Reading a minibinder interface on a DUF2203 protein

A tyrosine in the target's C-terminal tail is the landmark of this site, which also takes in hydrophobic side chains from nearby strands and a helix. The target is a DUF2203 domain-containing protein from Cystobacterineae, and the binder is a helical protein of 88 residues. All structures and changes in binding here are a model's predictions, not measurements.

Target: MPLLHRTFERVRPWVDRVQRLAEDLEVPGDRSEAALEPLRDERDALLNRIRGELLQIQEMGLEIKGADGLVDFRARRGERHVYLCWRFGENEVSHWHDLQTGIAGRRPIDNPDDFAPTYLS

Starting binder: SPITLSAVLEYHAEINFIRHQLLVALRKNADKEAFREIRKRFKALKERIKKAKFKNKKIKKEMLERIDEHLKFIDKVLEILEEEEKRN

Predicted starting complex, target first:
């Protein structure tokens, strides 16, 4: 998963910075409008960069469930539709969950042969 | 030794990505060269998948068939564009 790893290595600092900017803008203190405007401009520029990088992953047919690096692959386990799940920092896709349970139902892949990717028509 | 599930998912993602490029080219009314480039990318990916050792041969067959469906569609698009060029 080198492409996903490189993407979130790049995006995660931007997400962290956006969160800090949002906090500063929500609680501005004594700062003037002239001091706040650059923060809004930086936040907006970072959001655009994040969106552009994440769009490439979505164009691969993957579902981003967390901008800090949670990605789902549509798959099947036999006849049952499931998600194969990757989290930033994991070397491989090593977990799965049902469509309805989300991350709360996240389980290790014991038998990789049980799973296959699925295609949209 | 056979490729891992993660490698299978990477091939699957590559197919989807090239398909997206095809859909964009169609939406933008791209020229013949754009469709020839997309065809080249599908053909190259097809050859990489053919050389890979899949544990599940059905998954391999399904991927190759999916790529072949896209290649047939692209050839049809190129035929239409070539016919239009001759008329103009």

Each candidate carries mutations in the binder and is compared with the baseline, the best design so far.

Q: What do F17E, K55M and E62G do together?

A: Predicted affinity falls sharply, and no reliable complex emerges. In the baseline, binder Phe17 rests against target Glu59 and Met60, while binder Lys55 and Glu62 form salt bridges with target Asp113 and Arg76. Removing both charge pairs and placing an acid near another acid could each contribute.

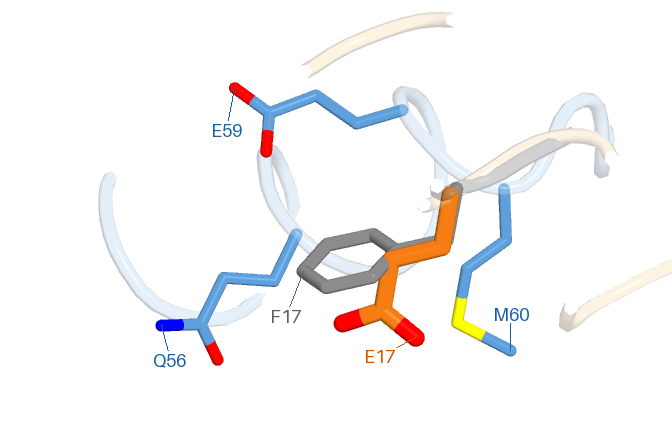
F17E laid onto the baseline pose near target Gln56, Glu59 and Met60, with the old side chain gray, the new orange and the target blue. Each close-up shows one of several predicted models, with close polar atoms joined by dashes; only those that persist from model to model count as bonds in the text.

Q: How do S6L, H12Y and N16L fare?

A: Predicted affinity falls. The new side chains find contacts, with binder Leu6 reaching target Trp86, but the backbone hydrogen bonds that binder Ser6, His12 and Asn16 made to target Val93, Thr118 and Met60 disappear. The extra hydrophobic contact may not repay that loss.

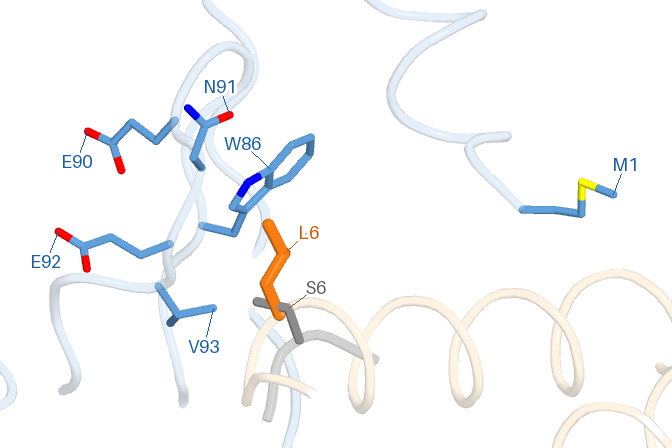
S6L beside target Trp86, Asn91, Glu92 and Val93.

Q: What about L9M, E10Q and A13V?

A: This candidate's predicted affinity falls. Binder Met9 reaches target Pro117 but leaves Val93, and binder Val13 trades target Met60 for Leu62 and Phe73. Binder Gln10 keeps the backbone hydrogen bond to target Met1. The rearranged hydrophobic patch may fit less well.

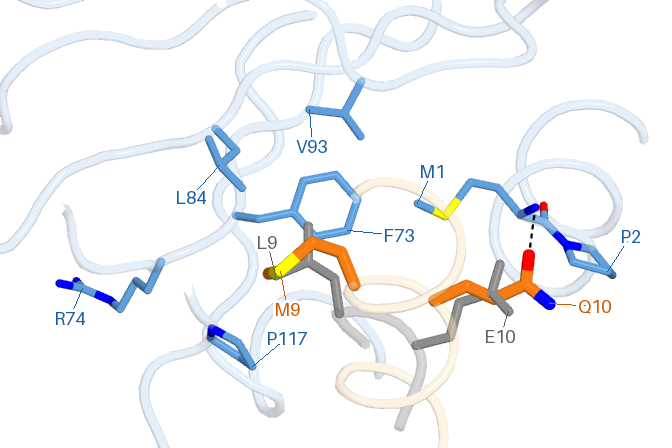
L9M and E10Q with target Met1, Pro2, Phe73, Leu84, Val93 and Pro117.

Q: What follows from V8T, I59V and M63Q?

A: A fall in predicted affinity. The mutated positions keep their partners among target Ala116, Pro117 and Tyr119, but binder Arg66 loses its hydrogen bond to the target Leu120 backbone. Smaller or more polar side chains may cover the tail less effectively.

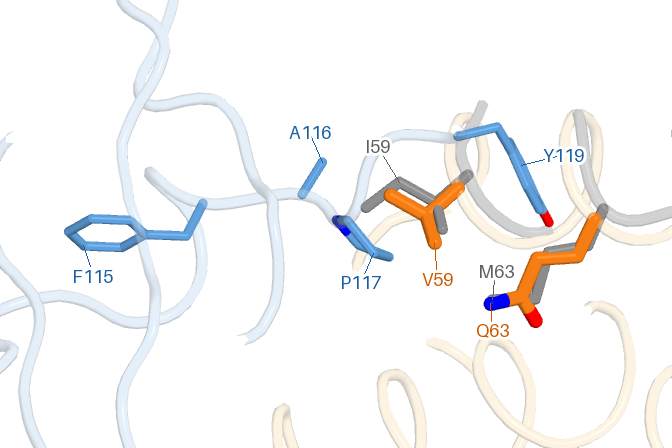
I59V and M63Q near target Ala116, Pro117 and Tyr119.

Q: What does A13M do alone?

A: Predicted affinity rises, and this becomes the baseline. Binder Ala13 reached only target Met60, whereas methionine also meets Leu4, Leu62 and Phe73. Its long, flexible side chain probably fills hydrophobic space that alanine left empty, outweighing a lost contact between binder Phe17 and target Glu59.

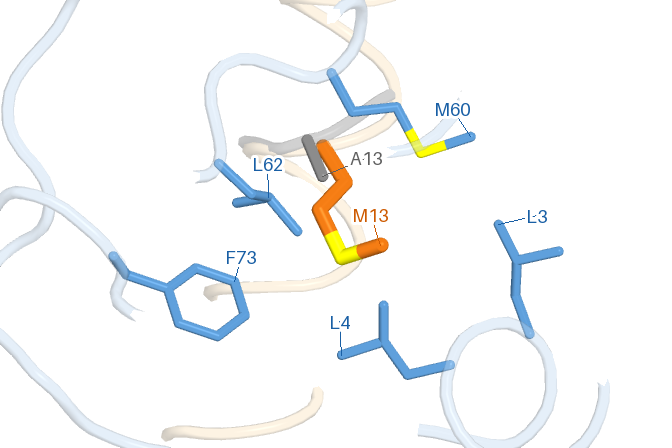
A13M among target Leu4, Met60, Leu62 and Phe73.

Q: How do R19W, I59M and M63H compare?

A: Predicted affinity falls steeply, with no dependable binding arrangement. Binder Ile59 lay against target Ala116, while binder Arg19 and Met63 only grazed the tail. Crowding is possible, but these light contacts do not explain so large a change.

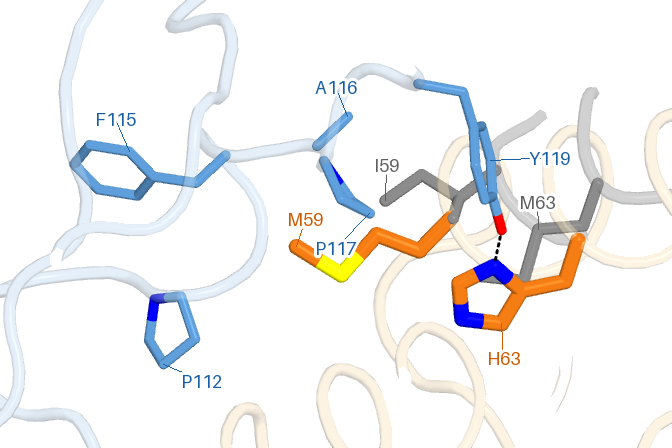
I59M and M63H near target Ala116, Pro117 and Tyr119.

Q: What happens with H12Q, A34V and R66N?

A: Predicted affinity rises, so all three join the baseline. Binder Gln12 stays against target Pro117 and Tyr119, though the hydrogen bond to Thr118 goes. Binder Asn66 preserves arginine's contacts with target Tyr119 and the Leu120 backbone, and binder Val34 has no lasting target contact. Binder Asn16 and Arg19 now lean on target Leu120, suggesting a closer fit that cannot be credited to any single mutation.

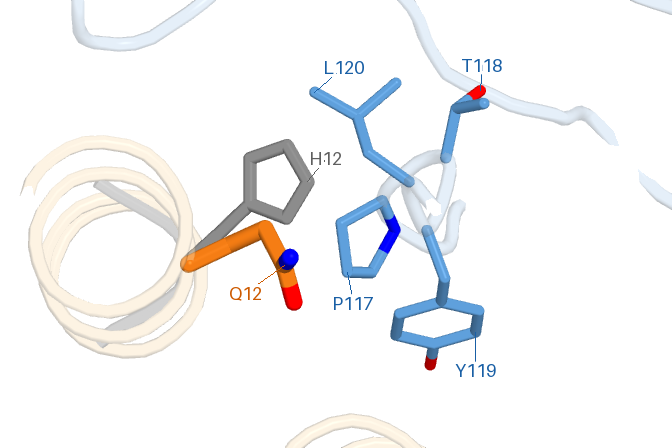
H12Q beside target Pro117, Thr118, Tyr119 and Leu120.

Q: Does N29G make a difference?

A: Predicted affinity holds about steady, and the baseline stays. Neither side chain at this binder loop position engages the target consistently.

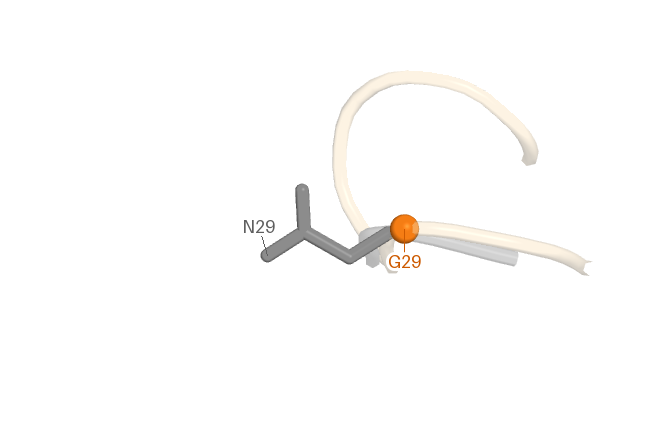
N29G, with no target residue close enough to draw.

Q: Where do E10P, N16L and I59V lead?

A: Predicted affinity falls a long way, leaving the binder's placement uncertain. Binder Glu10 and Asn16 had hydrogen bonds to the backbones of target Met1 and Met60, which the new side chains cannot make. Proline may also distort the binder's first helix. Binder Val59 is a milder change beside target Ala116.

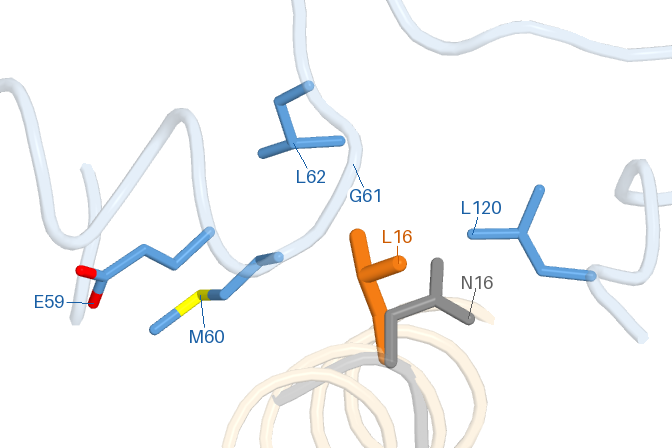
N16L laid onto the baseline pose near target Met60, Leu62 and Leu120.

Q: What is the effect of L5R?

A: Predicted affinity falls sharply. Binder Leu5 nestled among target Leu84, Pro112 and Phe115. Arginine keeps Pro112 but turns to hydrogen bond with the backbones of target Ile109 and Asp110. The binder shifts, pulling its Ser6, Val8 and Leu9 away from target Val93, Pro117 and Phe73, respectively. This hydrophobic patch apparently accommodates a charge poorly.

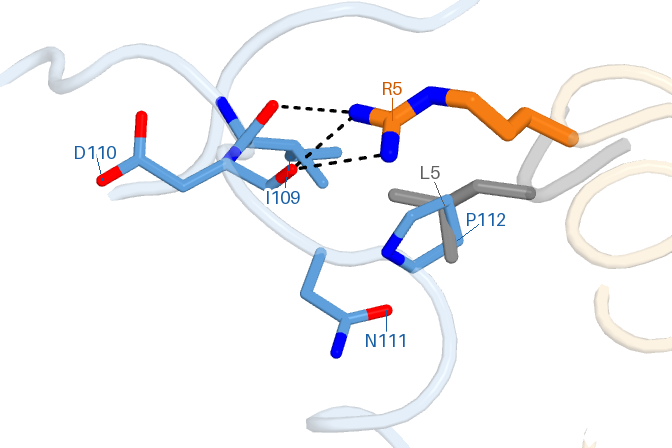
L5R near target Ile109, Asp110 and Pro112, with the old binder laid onto the new pose.

Q: And T4A, E62L and H70Y?

A: The fall in predicted affinity is large, and the model cannot settle on a complex. Binder Thr4 only brushed target Glu92, but binder Glu62 had a salt bridge with target Arg76 and a hydrogen bond to Tyr119, both impossible for leucine. Binder His70's hydrogen bond to the target Leu120 backbone is also at risk.

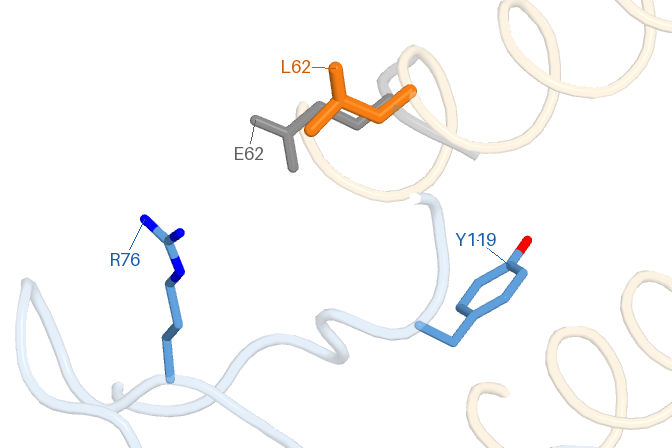
E62L beside target Arg76 and Tyr119.

Q: How does the model treat S6K, E69S and H70V?

A: Predicted affinity falls heavily, without a trustworthy structure. Binder Ser6 and His70 had hydrogen bonds to the backbones of target Val93 and Leu120. Lysine may be too long to replace the first, and valine cannot supply the second. Binder Glu69 merely skimmed target Ser121.

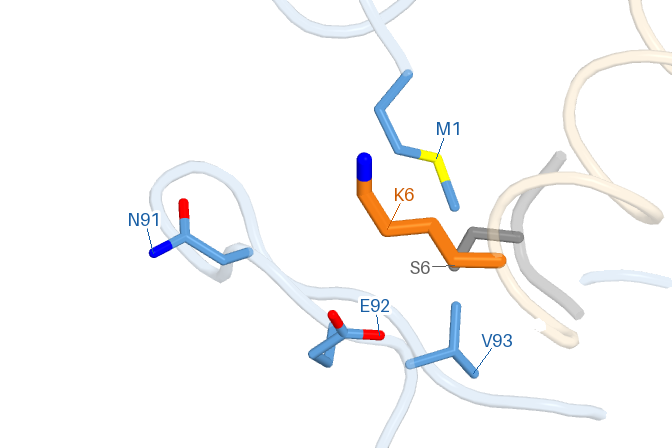
S6K near target Asn91, Glu92 and Val93.

Q: What comes of E10F, R19V and H70S?

A: Predicted affinity falls far, and the complex is unresolved. Binder Glu10, Arg19 and His70 had hydrogen bonds to the backbones of target Met1, Ser121 and Leu120, respectively. Hydrophobic or much shorter replacements probably loosen the hold on both ends of the target chain.

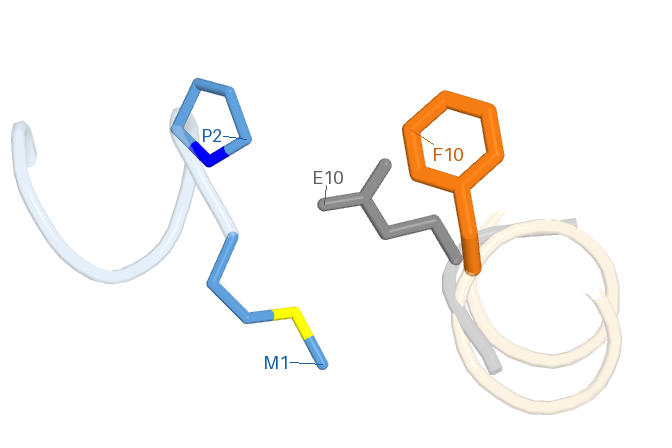
E10F laid onto the baseline pose near target Met1 and Pro2.

Q: What does Q12S change?

A: Predicted affinity falls. Binder Ser12 still touches target Pro117 but no longer reaches Tyr119, and binder Glu62 loses its hydrogen bond to that tyrosine. Glutamine's length may help position the tail. Reach alone seems no guarantee, since tyrosine here also met target Tyr119 in a candidate predicted to bind more weakly.

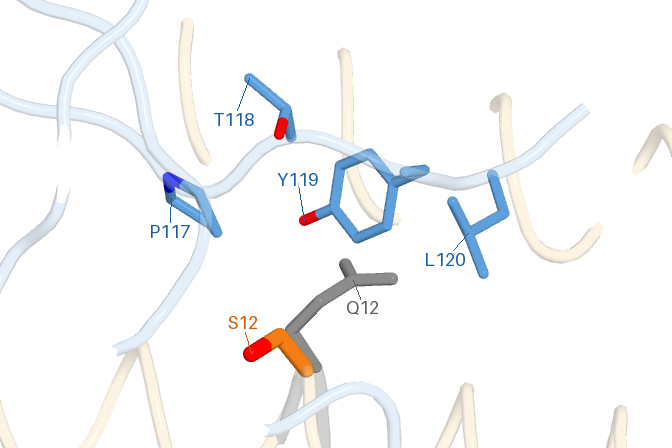
Q12S beside target Pro117 and Tyr119.

Q: Does R27K matter?

A: Predicted affinity is essentially unchanged, so the baseline stands. The mutation conserves charge at a binder helix position with no persistent target contact.

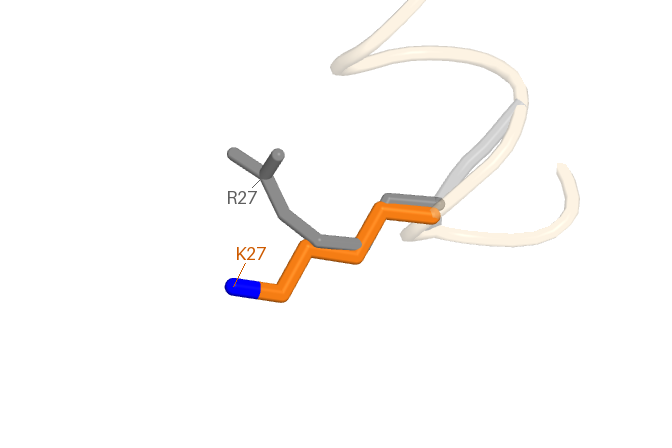
R27K, with no target residue near enough to show.

Q: How do K53P, I59V and F73K fare together?

A: Predicted affinity rises, and all three are kept. Binder Val59 retains the contact with target Ala116, binder Lys73 just grazes target Ser121, and binder Asn56 gains a hydrogen bond to the target Asp113 backbone. Binder Pro53 makes no regular target contact but might stiffen the loop carrying Asn56. I59V also appeared in candidates whose predicted affinity fell, so its own contribution is unclear.

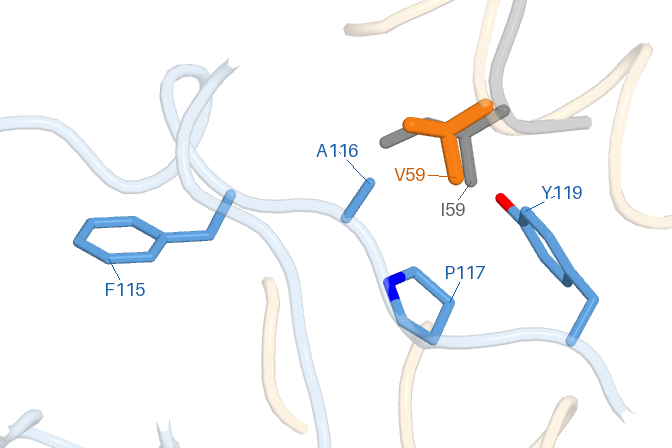
I59V beside target Phe115, Ala116 and Pro117.

That candidate is the best overall, with predicted affinity far above the start and a confidently modelled interface. It carries H12Q, A13M, A34V, K53P, I59V, R66N and F73K.

Final binder: SPITLSAVLEYQMEINFIRHQLLVALRKNADKEVFREIRKRFKALKERIKKAPFKNKKVKKEMLENIDEHLKKIDKVLEILEEEEKRN

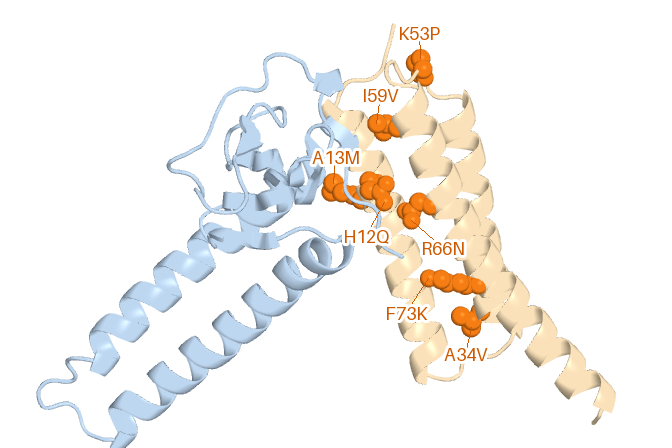
The final complex, with the target pale blue, the binder pale orange and the mutated side chains as orange spheres.

For this target, the predictions favor a hydrophobic center on the binder's first helix: Leu5 against target Leu84, Pro112 and Phe115, Leu9 against target Phe73 and Val93, and Met13 reaching target Met60, Leu62 and Phe73. Binder position 12 appears to need a side chain long enough to meet target Tyr119, such as glutamine. Single mutations support these choices at positions 5, 12 and 13.

Around that center, the predictions favor polar side chains, though this evidence comes from combined mutations. Binder Ser6, Glu10 and Asn16 hydrogen bond to the target backbone, and binder Arg19, Asn66 and His70 do the same along its tail. Binder Lys55 and Glu62 supply charges opposite target Asp113 and Arg76. The changes to avoid, as modelled, are a positive charge at binder position 5, very short side chains at 12 and 13, and wholesale replacement of the polar rim with hydrophobic residues.